# Side-chain changes in a nanobody directed at an Actinomadura DUF4352 protein

The chemical problem at this site was one of mixed character: aromatic side chains lay among acidic and polar ones, across both helices and loops. A binder had to cover greasy surface without stranding polar groups that would otherwise bond to water. The target was a DUF4352 domain-containing protein from Actinomadura, possibly a single domain of it, and the binder was a 113-residue nanobody. All structures and shifts in binding came from computation, not experiment.

Target sequence: MTPPGQTSPGSSRPTPSPSLVENNGTLESPLSDFKASVLGVSWATTLTDPQNGTTKPKGRYLLVRLALRNITKHPTHPPAHLSLHTADASEYAPEWDQTFGQTVLVGRGKVNDLNPGARTTLVLVYDIPAGTKPKAVAELKL

Starting nanobody: DVQLQASGGGSVQAGGSLRLSCVASQNNIGSIMFGWYRQVPGSQRERVALIYGDYKEYAGSVEGRFTISRDNAKNSIYLQMNNLKPEDSAVYYCRAFLNGNYWGQGTQVTVSS

The predicted pose of the binder on its target:
């Protein structure tokens, strides 16, 4: 099973490593309710927000800014389980205290229901070893 | 304005079980991320469980023993704690992740050997 296409120009080949979540025994993409695109990728050695203060990762923080628009006819919520896939085939879950801090407390994004057509920007934070090569978040190539 | 009321704490012997409840003042909690945290005096609060939609996450020290769940009809979040150990003794807090941080008042869990 192959994730949907990339946000990068000129690529039509789906990735071979789909990011799927089991639901009622059926695998689904966590982004199926959304039009999604990567706005940017950056690294940080510390992060600061009003709740957590300044935190340090065990490795390095990777920040992935993800734009989402609800394309369904009902309220939905941004996906919680957006795994980072790396070149060495490892998977990392978001660091949710820092993701909430950067998305909601520092940014203006939402992690609650989005009405039909509504948009949000998530700032997904991952803690990964230095030198690790990020490749994708769910089916979205980085 | 969201209010959270946590309950269900108490004293049990090691190996016992408790179920914590957290009632939210608002409806439609299915899209809200919630967490259970615990704190021993002199330490920082530690997150022991998180729920958001169908996604659940646990601290390694409680995985396999604690289960977080949600009942949308009752506007409630639960923490089922099984096979309790003395090191699980703490004040437990529930938290809602909204446009701000919302915490319940704590409920004491005491596990005696």
């Amino acid at each position: 099973m192959t994730p949907p296409g990339q946000t990068s120009p000129g690529s039509s080949r789906p990735t071979p490593s789909p990011s799927l979540v089991e639901n009622n025994g059926t695998l689904e993409s966590p982004l199926s309710d959304f039009k999604a695109s990567v706005l940017g990728v950056s690294w940080a050695t510390t992060l600061t927000d009003p709740q957590n203060g300044t935190t340090k990762p065990k490795g390095r923080y990777l920040l992935v800014r993800l734009a989402l628009r609800n394309i369904t006819k009902h309220p939905t919520h941004p996906p919680a389980h957006l795994s980072l896939h790396t070149a060495d085939a490892s998977e990392y879950a978001p660091e949710w205290d820092q993701t909430f801090g950067q998305t909601v407390l520092v940014g203006r994004g939402k992690v609650n229901d989005l009405n039909p057509g509504a948009r949000t920007t998530l700032v997904l934070v991952y803690d990964i070893p230095a030198g690790t090569k990020p490749k994708a978040v769910a089916e979205l190539k980085l | 304005d969201v209010q959270l009321q946590a309950s269900g704490g108490g004293s049990v012997q090691a190996g016992g079980s408790l179920r914590l409840s957290c009632v939210a003042s608002q409806n439609n909690i299915g899209s809200i991320m919630f967490g259970w945290y615990r704190q021993v005096p002199g330490s920082q609060r530690e997150r022991v469980a998180l729920i958001y939609g169908d996604y659940k996450e646990y601290a390694g020290s409680v995985e396999g023993r604690f289960t977080i769940s949600r009942d949308n009809a009752k506007n409630s979040i639960y923490l089922q704690m099984n096979n309790l150990k003395p090191e699980d003794s703490a004040v437990y807090y529930c938290r809602a992740f909204l446009n701000g941080n919302y915490w319940g008042q704590g409920t004491q869990v005491t596990v005696s050997s």

Residues were numbered sequentially along each chain, without an antibody numbering scheme. In the starting model, the nanobody's Arg47 and Arg95 formed salt bridges with target Asp97, and its Tyr37 hydrogen-bonded to the same residue. Binder Met33 and Leu50 rested on target Trp96, while binder Tyr52 and Tyr55 covered the target loop from His77 to His81.

## 1. Y55I and E57W

Y55I with E57W was predicted to reduce affinity relative to the starting design. In CDR2, Tyr55 had rested against target Ala80 and His81, while Glu57 only grazed target Trp96. The variant had no reliable bound structure. Either losing a flat ring or adding a bulky one could have been responsible, and neither change was kept.

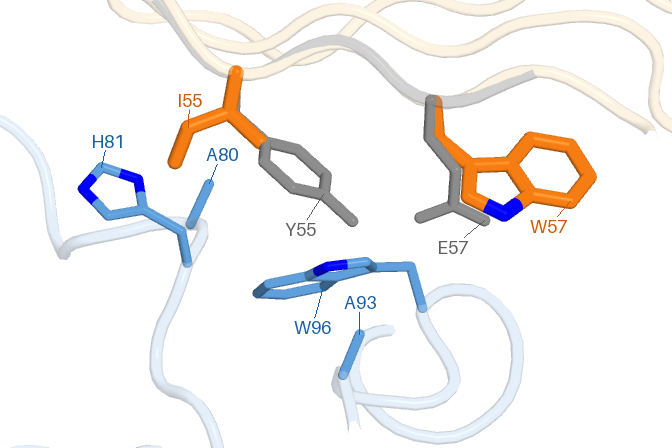
Y55I and E57W, overlaid on the earlier pose near target Ala80, His81 and Trp96, with old side chains gray, new ones orange and target residues blue. The close-ups each come from a single predicted structure, whose polar contacts are dashed; the text counts only contacts that most of the models share.

## 2. Y52E and L98Y

Predicted affinity for Y52E with L98Y showed a large improvement over the starting design. Binder Tyr52 had lain against target His77, Pro78 and Ala80; glutamate instead hydrogen-bonded to His77 and His81. In CDR3, Leu98 had scarcely reached the target, whereas tyrosine met target Asn112 and Asp113 and hydrogen-bonded to the latter. The nanobody repositioned, bringing its Phe97 onto target Trp96. Better polar pairing may have helped, though neither change could be credited alone. Both were carried forward.

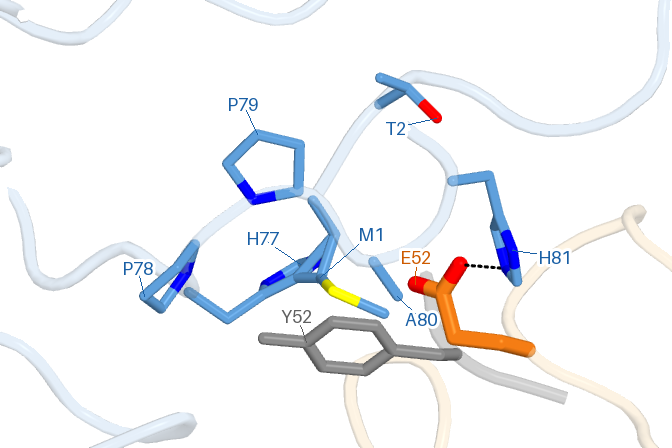
Y52E beside target His77, Pro78, Ala80 and His81.

## 3. S31T and Y98G

When S31T and Y98G were examined, modelled binding was greatly diminished compared with the best design so far. Binder Ser31, in CDR1, had touched target His77 and bonded through its backbone to target Asn112. Glycine removed the side chain that reached target Asp113 and may have loosened CDR3, while threonine added a branch in CDR1. No dependable pose emerged to separate these effects, and both changes were dropped.

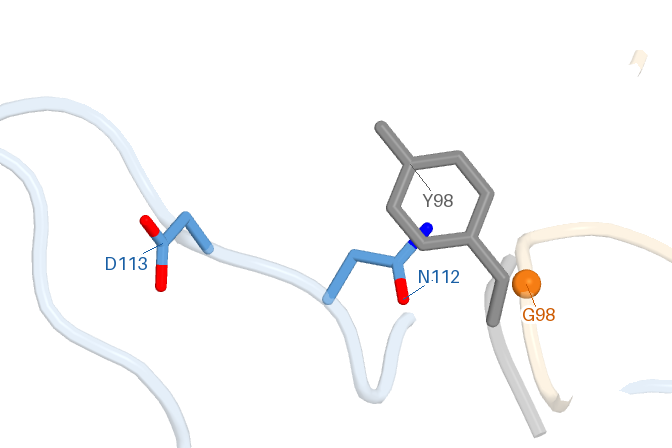
Y98G near target Asn112 and Asp113.

## 4. R95L and G100W

The binder with R95L and G100W was expected to underperform the best design so far by a wide margin. Leucine could not reproduce the salt bridge from binder Arg95 to target Asp97. Binder Gly100 had lain just within reach of target Phe100 and Val104, where an indole might not fit. The complex could not be modelled with confidence, and the pair was discarded.

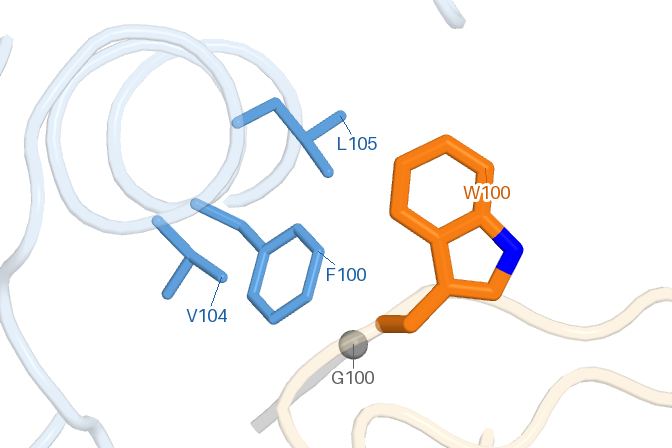
G100W near target Phe100, Val104 and Leu105.

## 5. N101F

N101F was predicted to reduce affinity sharply relative to the best design so far. Asn101, in CDR3, had hydrogen-bonded to target Gln51. Phenylalanine gave up that bond but lay against target Gln51, Phe100 and Leu105. The pose moved, breaking the hydrogen bonds from binder Glu52 to target His81 and from binder Trp103 to target Gln51. In this background, the polar losses apparently outweighed the added hydrophobic contact, and the change was not kept.

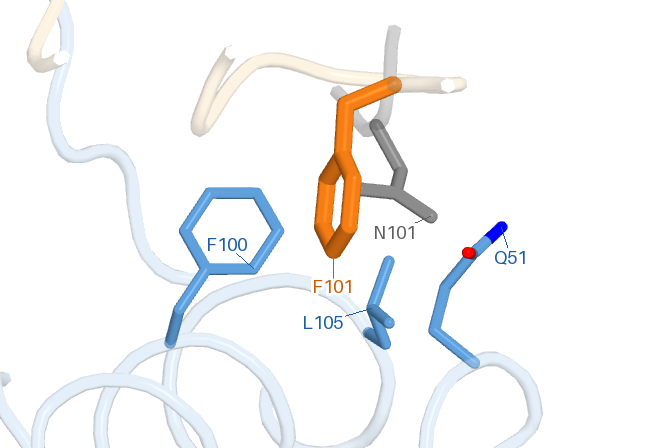
N101F beside target Gln51, Phe100 and Leu105.

## 6. Y98W and N99H

Computed affinity for Y98W with N99H showed a steep decline from the best design so far. Binder Tyr98 had bonded to target Asp113, and binder Asn99 to the backbone of target Val111 and Asn112. The larger replacements may have misplaced the bonding groups, but no trustworthy pose was available to show this. Both were set aside.

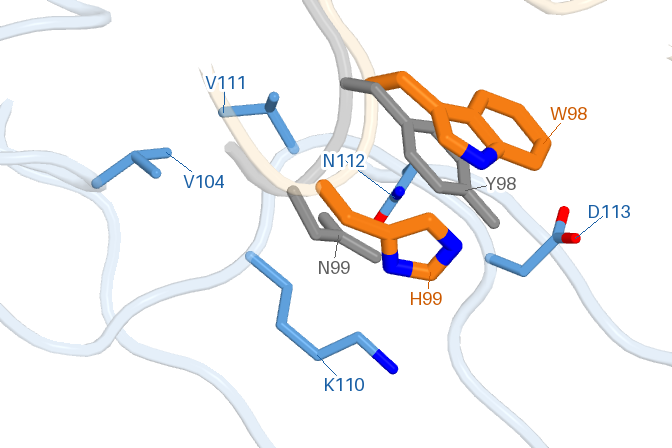
Y98W and N99H near target Lys110, Val111, Asn112 and Asp113.

## 7. K56T

On examination of K56T, predicted binding was essentially unaffected. Neither lysine nor threonine at this CDR2 position made lasting contact with the target, which probably explained why the charge was dispensable. The best design so far retained Lys56.

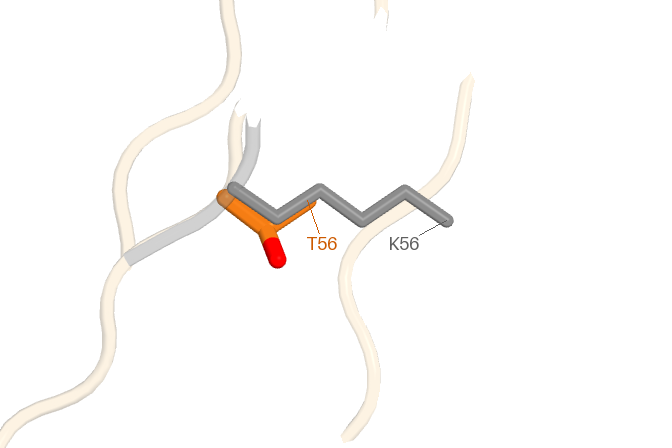
K56T, with no target residue close enough to be drawn.

## 8. E52W

The binder with E52W was predicted to outbind the best design so far. Glutamate had hydrogen-bonded to target His77 and His81. Tryptophan kept a bond to His77 and also spread across target His77, Pro78, Ala80, Trp96 and Val111. As the pose adjusted, binder Ser31 bonded to target Asp113, although binder Phe97 left target Trp96. The broad indole apparently suited this largely nonpolar patch better than a carboxylate did, and it was carried forward.

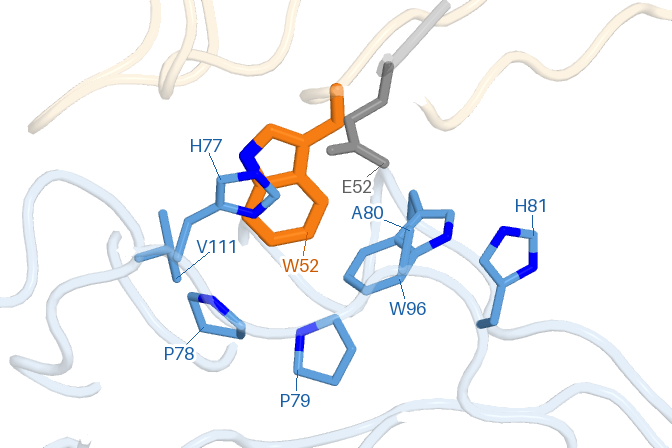
E52W among target His77, Pro78, Ala80, Trp96 and Val111.

## 9. S31Q and Y98L

S31Q with Y98L was predicted to lower affinity compared with the best design so far. Binder Ser31 had hydrogen-bonded to target Asp113, whereas the longer glutamine merely leaned on target His77. Binder Tyr98 had rested on target Asn112, which leucine hardly reached. The altered pose also separated binder Trp103 from its bond to target Gln51. Any of these losses could have contributed, and neither change was adopted.

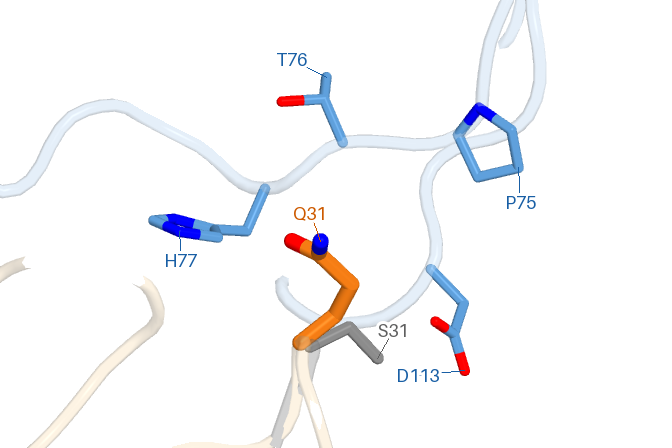
S31Q near target His77 and Asp113, with the earlier binder laid onto the new pose.

## 10. Y98K and N101F

Modelled affinity for Y98K with N101F showed a large improvement over the best design so far. Binder Lys98 only brushed the target, giving up the tyrosine's packing on target Asn112. Binder Phe101 settled among target Gln51, Asn52, Asp97, Phe100, Gly101 and Leu105, and its backbone hydrogen-bonded to Gln51, the asparagine's former partner. In the shifted pose, binder Arg95 gained a bond to target Asn52, while binder Trp103 left target Gln51.

N101F alone had fared badly in variant 5, alongside binder Glu52 and Tyr98. Here Trp52, Lys98 or both may have allowed the ring to seat more fully. Both changes were carried forward.

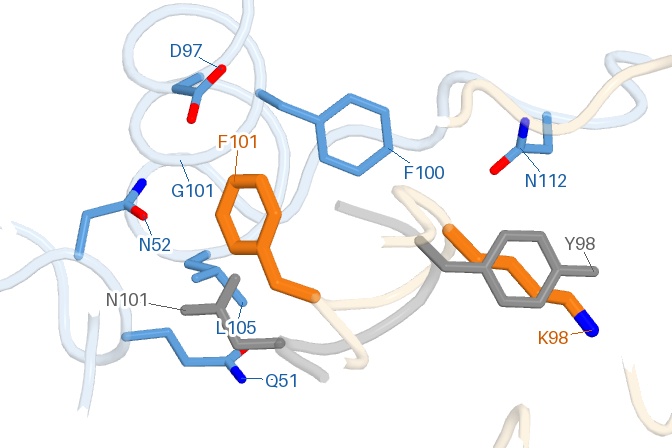
Y98K and N101F near target Gln51, Asn52, Asp97, Phe100, Leu105 and Asn112.

## 11. R95S

When R95S was examined, computed binding was severely diminished relative to the best design so far. Binder Arg95 had both paired with target Asp97 and hydrogen-bonded to target Asn52. Serine, short and uncharged, was unlikely to do either, and no credible complex was obtained. This single change isolated the arginine's importance, consistent with variant 4, and Arg95 stayed.

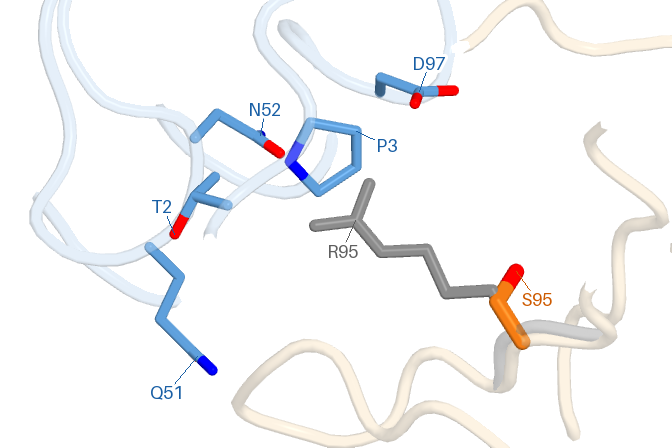
R95S, overlaid on the earlier pose near target Gln51, Asn52 and Asp97.

## 12. L50S and F97H

The binder with L50S and F97H was expected to fall far short of the best design so far. Binder Leu50 had covered target Trp96, and binder Phe97 had lain against target Asp97 and Phe100. Both replacements put more polar groups against aromatic surface, a plausible cost, although the pose was too uncertain to apportion it. Neither was kept.

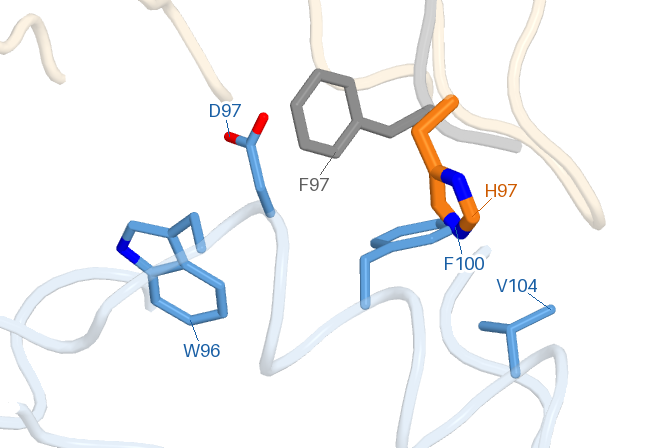
F97H, overlaid on the earlier pose near target Trp96, Asp97 and Phe100.

## 13. W52F

W52F was predicted to roughly preserve the affinity of the best design so far. In an adjusted pose, phenylalanine still covered target His77 and Ala80, trading Pro78 and Trp96 for Val111. An aromatic face therefore seemed to matter more than the indole itself. With no clear gain, Trp52 remained.

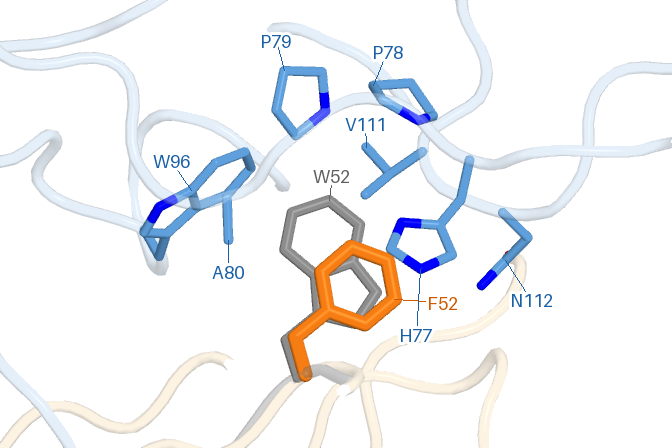
W52F among target His77, Pro78, Ala80, Trp96 and Val111.

## 14. K98Q and N99D

Predicted affinity for K98Q with N99D showed no real departure from the best design so far. Both CDR3 positions only skimmed the target around Val104, before and after, despite some movement of the binder. Such marginal contact may explain why a more negative loop was tolerated. The changes were not carried forward.

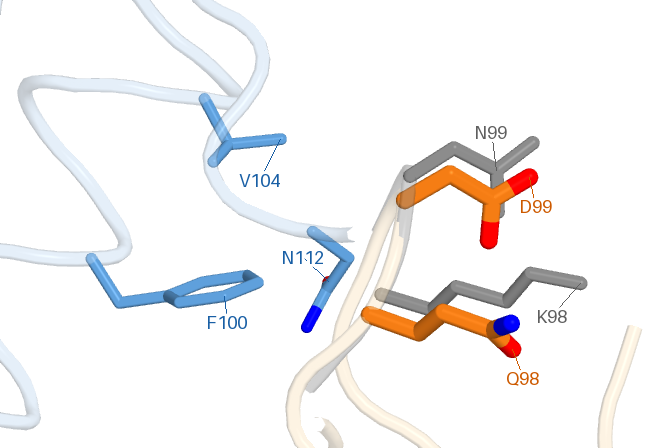
K98Q and N99D near target Phe100, Val104 and Asn112.

## 15. W52Y and E57V

When W52Y and E57V were examined, modelled binding was greatly diminished compared with the best design so far. Binder Trp52 had covered target His77, Pro78, Ala80 and Trp96, whereas binder Glu57 only grazed Trp96. The variant could not be placed reliably. The contacts did not explain the result, since tyrosine had occupied position 52 in the starting complex. Both changes were dropped.

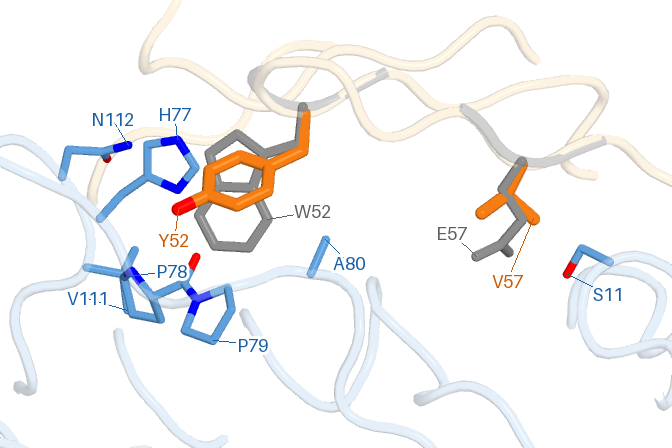
W52Y and E57V, overlaid on the earlier pose near target His77, Pro78, Ala80 and Val111.

## What the predictions favored

The best design overall was variant 10, which differed from the start by Y52W, L98K and N101F. It had a confidently modelled interface and far stronger predicted binding than the starting nanobody.

Final nanobody: DVQLQASGGGSVQAGGSLRLSCVASQNNIGSIMFGWYRQVPGSQRERVALIWGDYKEYAGSVEGRFTISRDNAKNSIYLQMNNLKPEDSAVYYCRAFKNGFYWGQGTQVTVSS

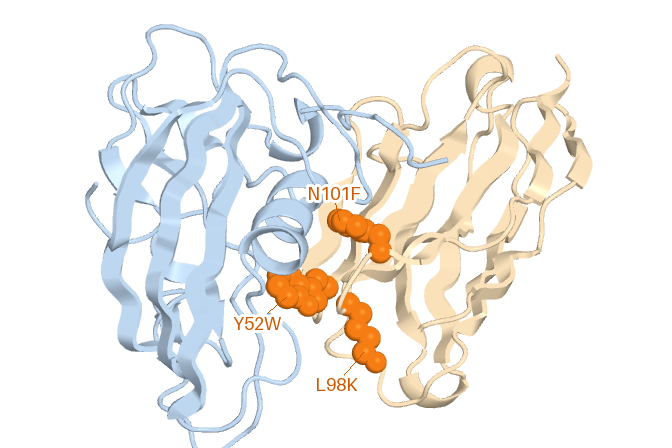
The whole final complex, with the target pale blue, the binder pale orange and the side chains that differ from the start as orange spheres.

The predictions favored a charged anchor flanked by aromatic packing. Target Asp97 was met by binder Arg95, Arg47 and Tyr37, with Arg95 the one tested directly. The target patch around His77, Pro78 and Ala80 suited tryptophan or phenylalanine at binder position 52. The surface around target Gln51, Phe100 and Leu105 suited binder Phe101, though it was favorable only in the company of Trp52 and Lys98.

Paired changes gave weaker grounds for keeping a small hydrogen-bonding residue at binder position 31, hydrophobic side chains at 50 and 97, and tyrosine at 55. Position 56 tolerated threonine, and 98 and 99 accepted other polar residues once Phe101 was in place. The predictions argued against removing Arg95 and, less certainly, against polar groups at 50 and 97, bulk at Gly100 and hydrophobic replacements for Glu57.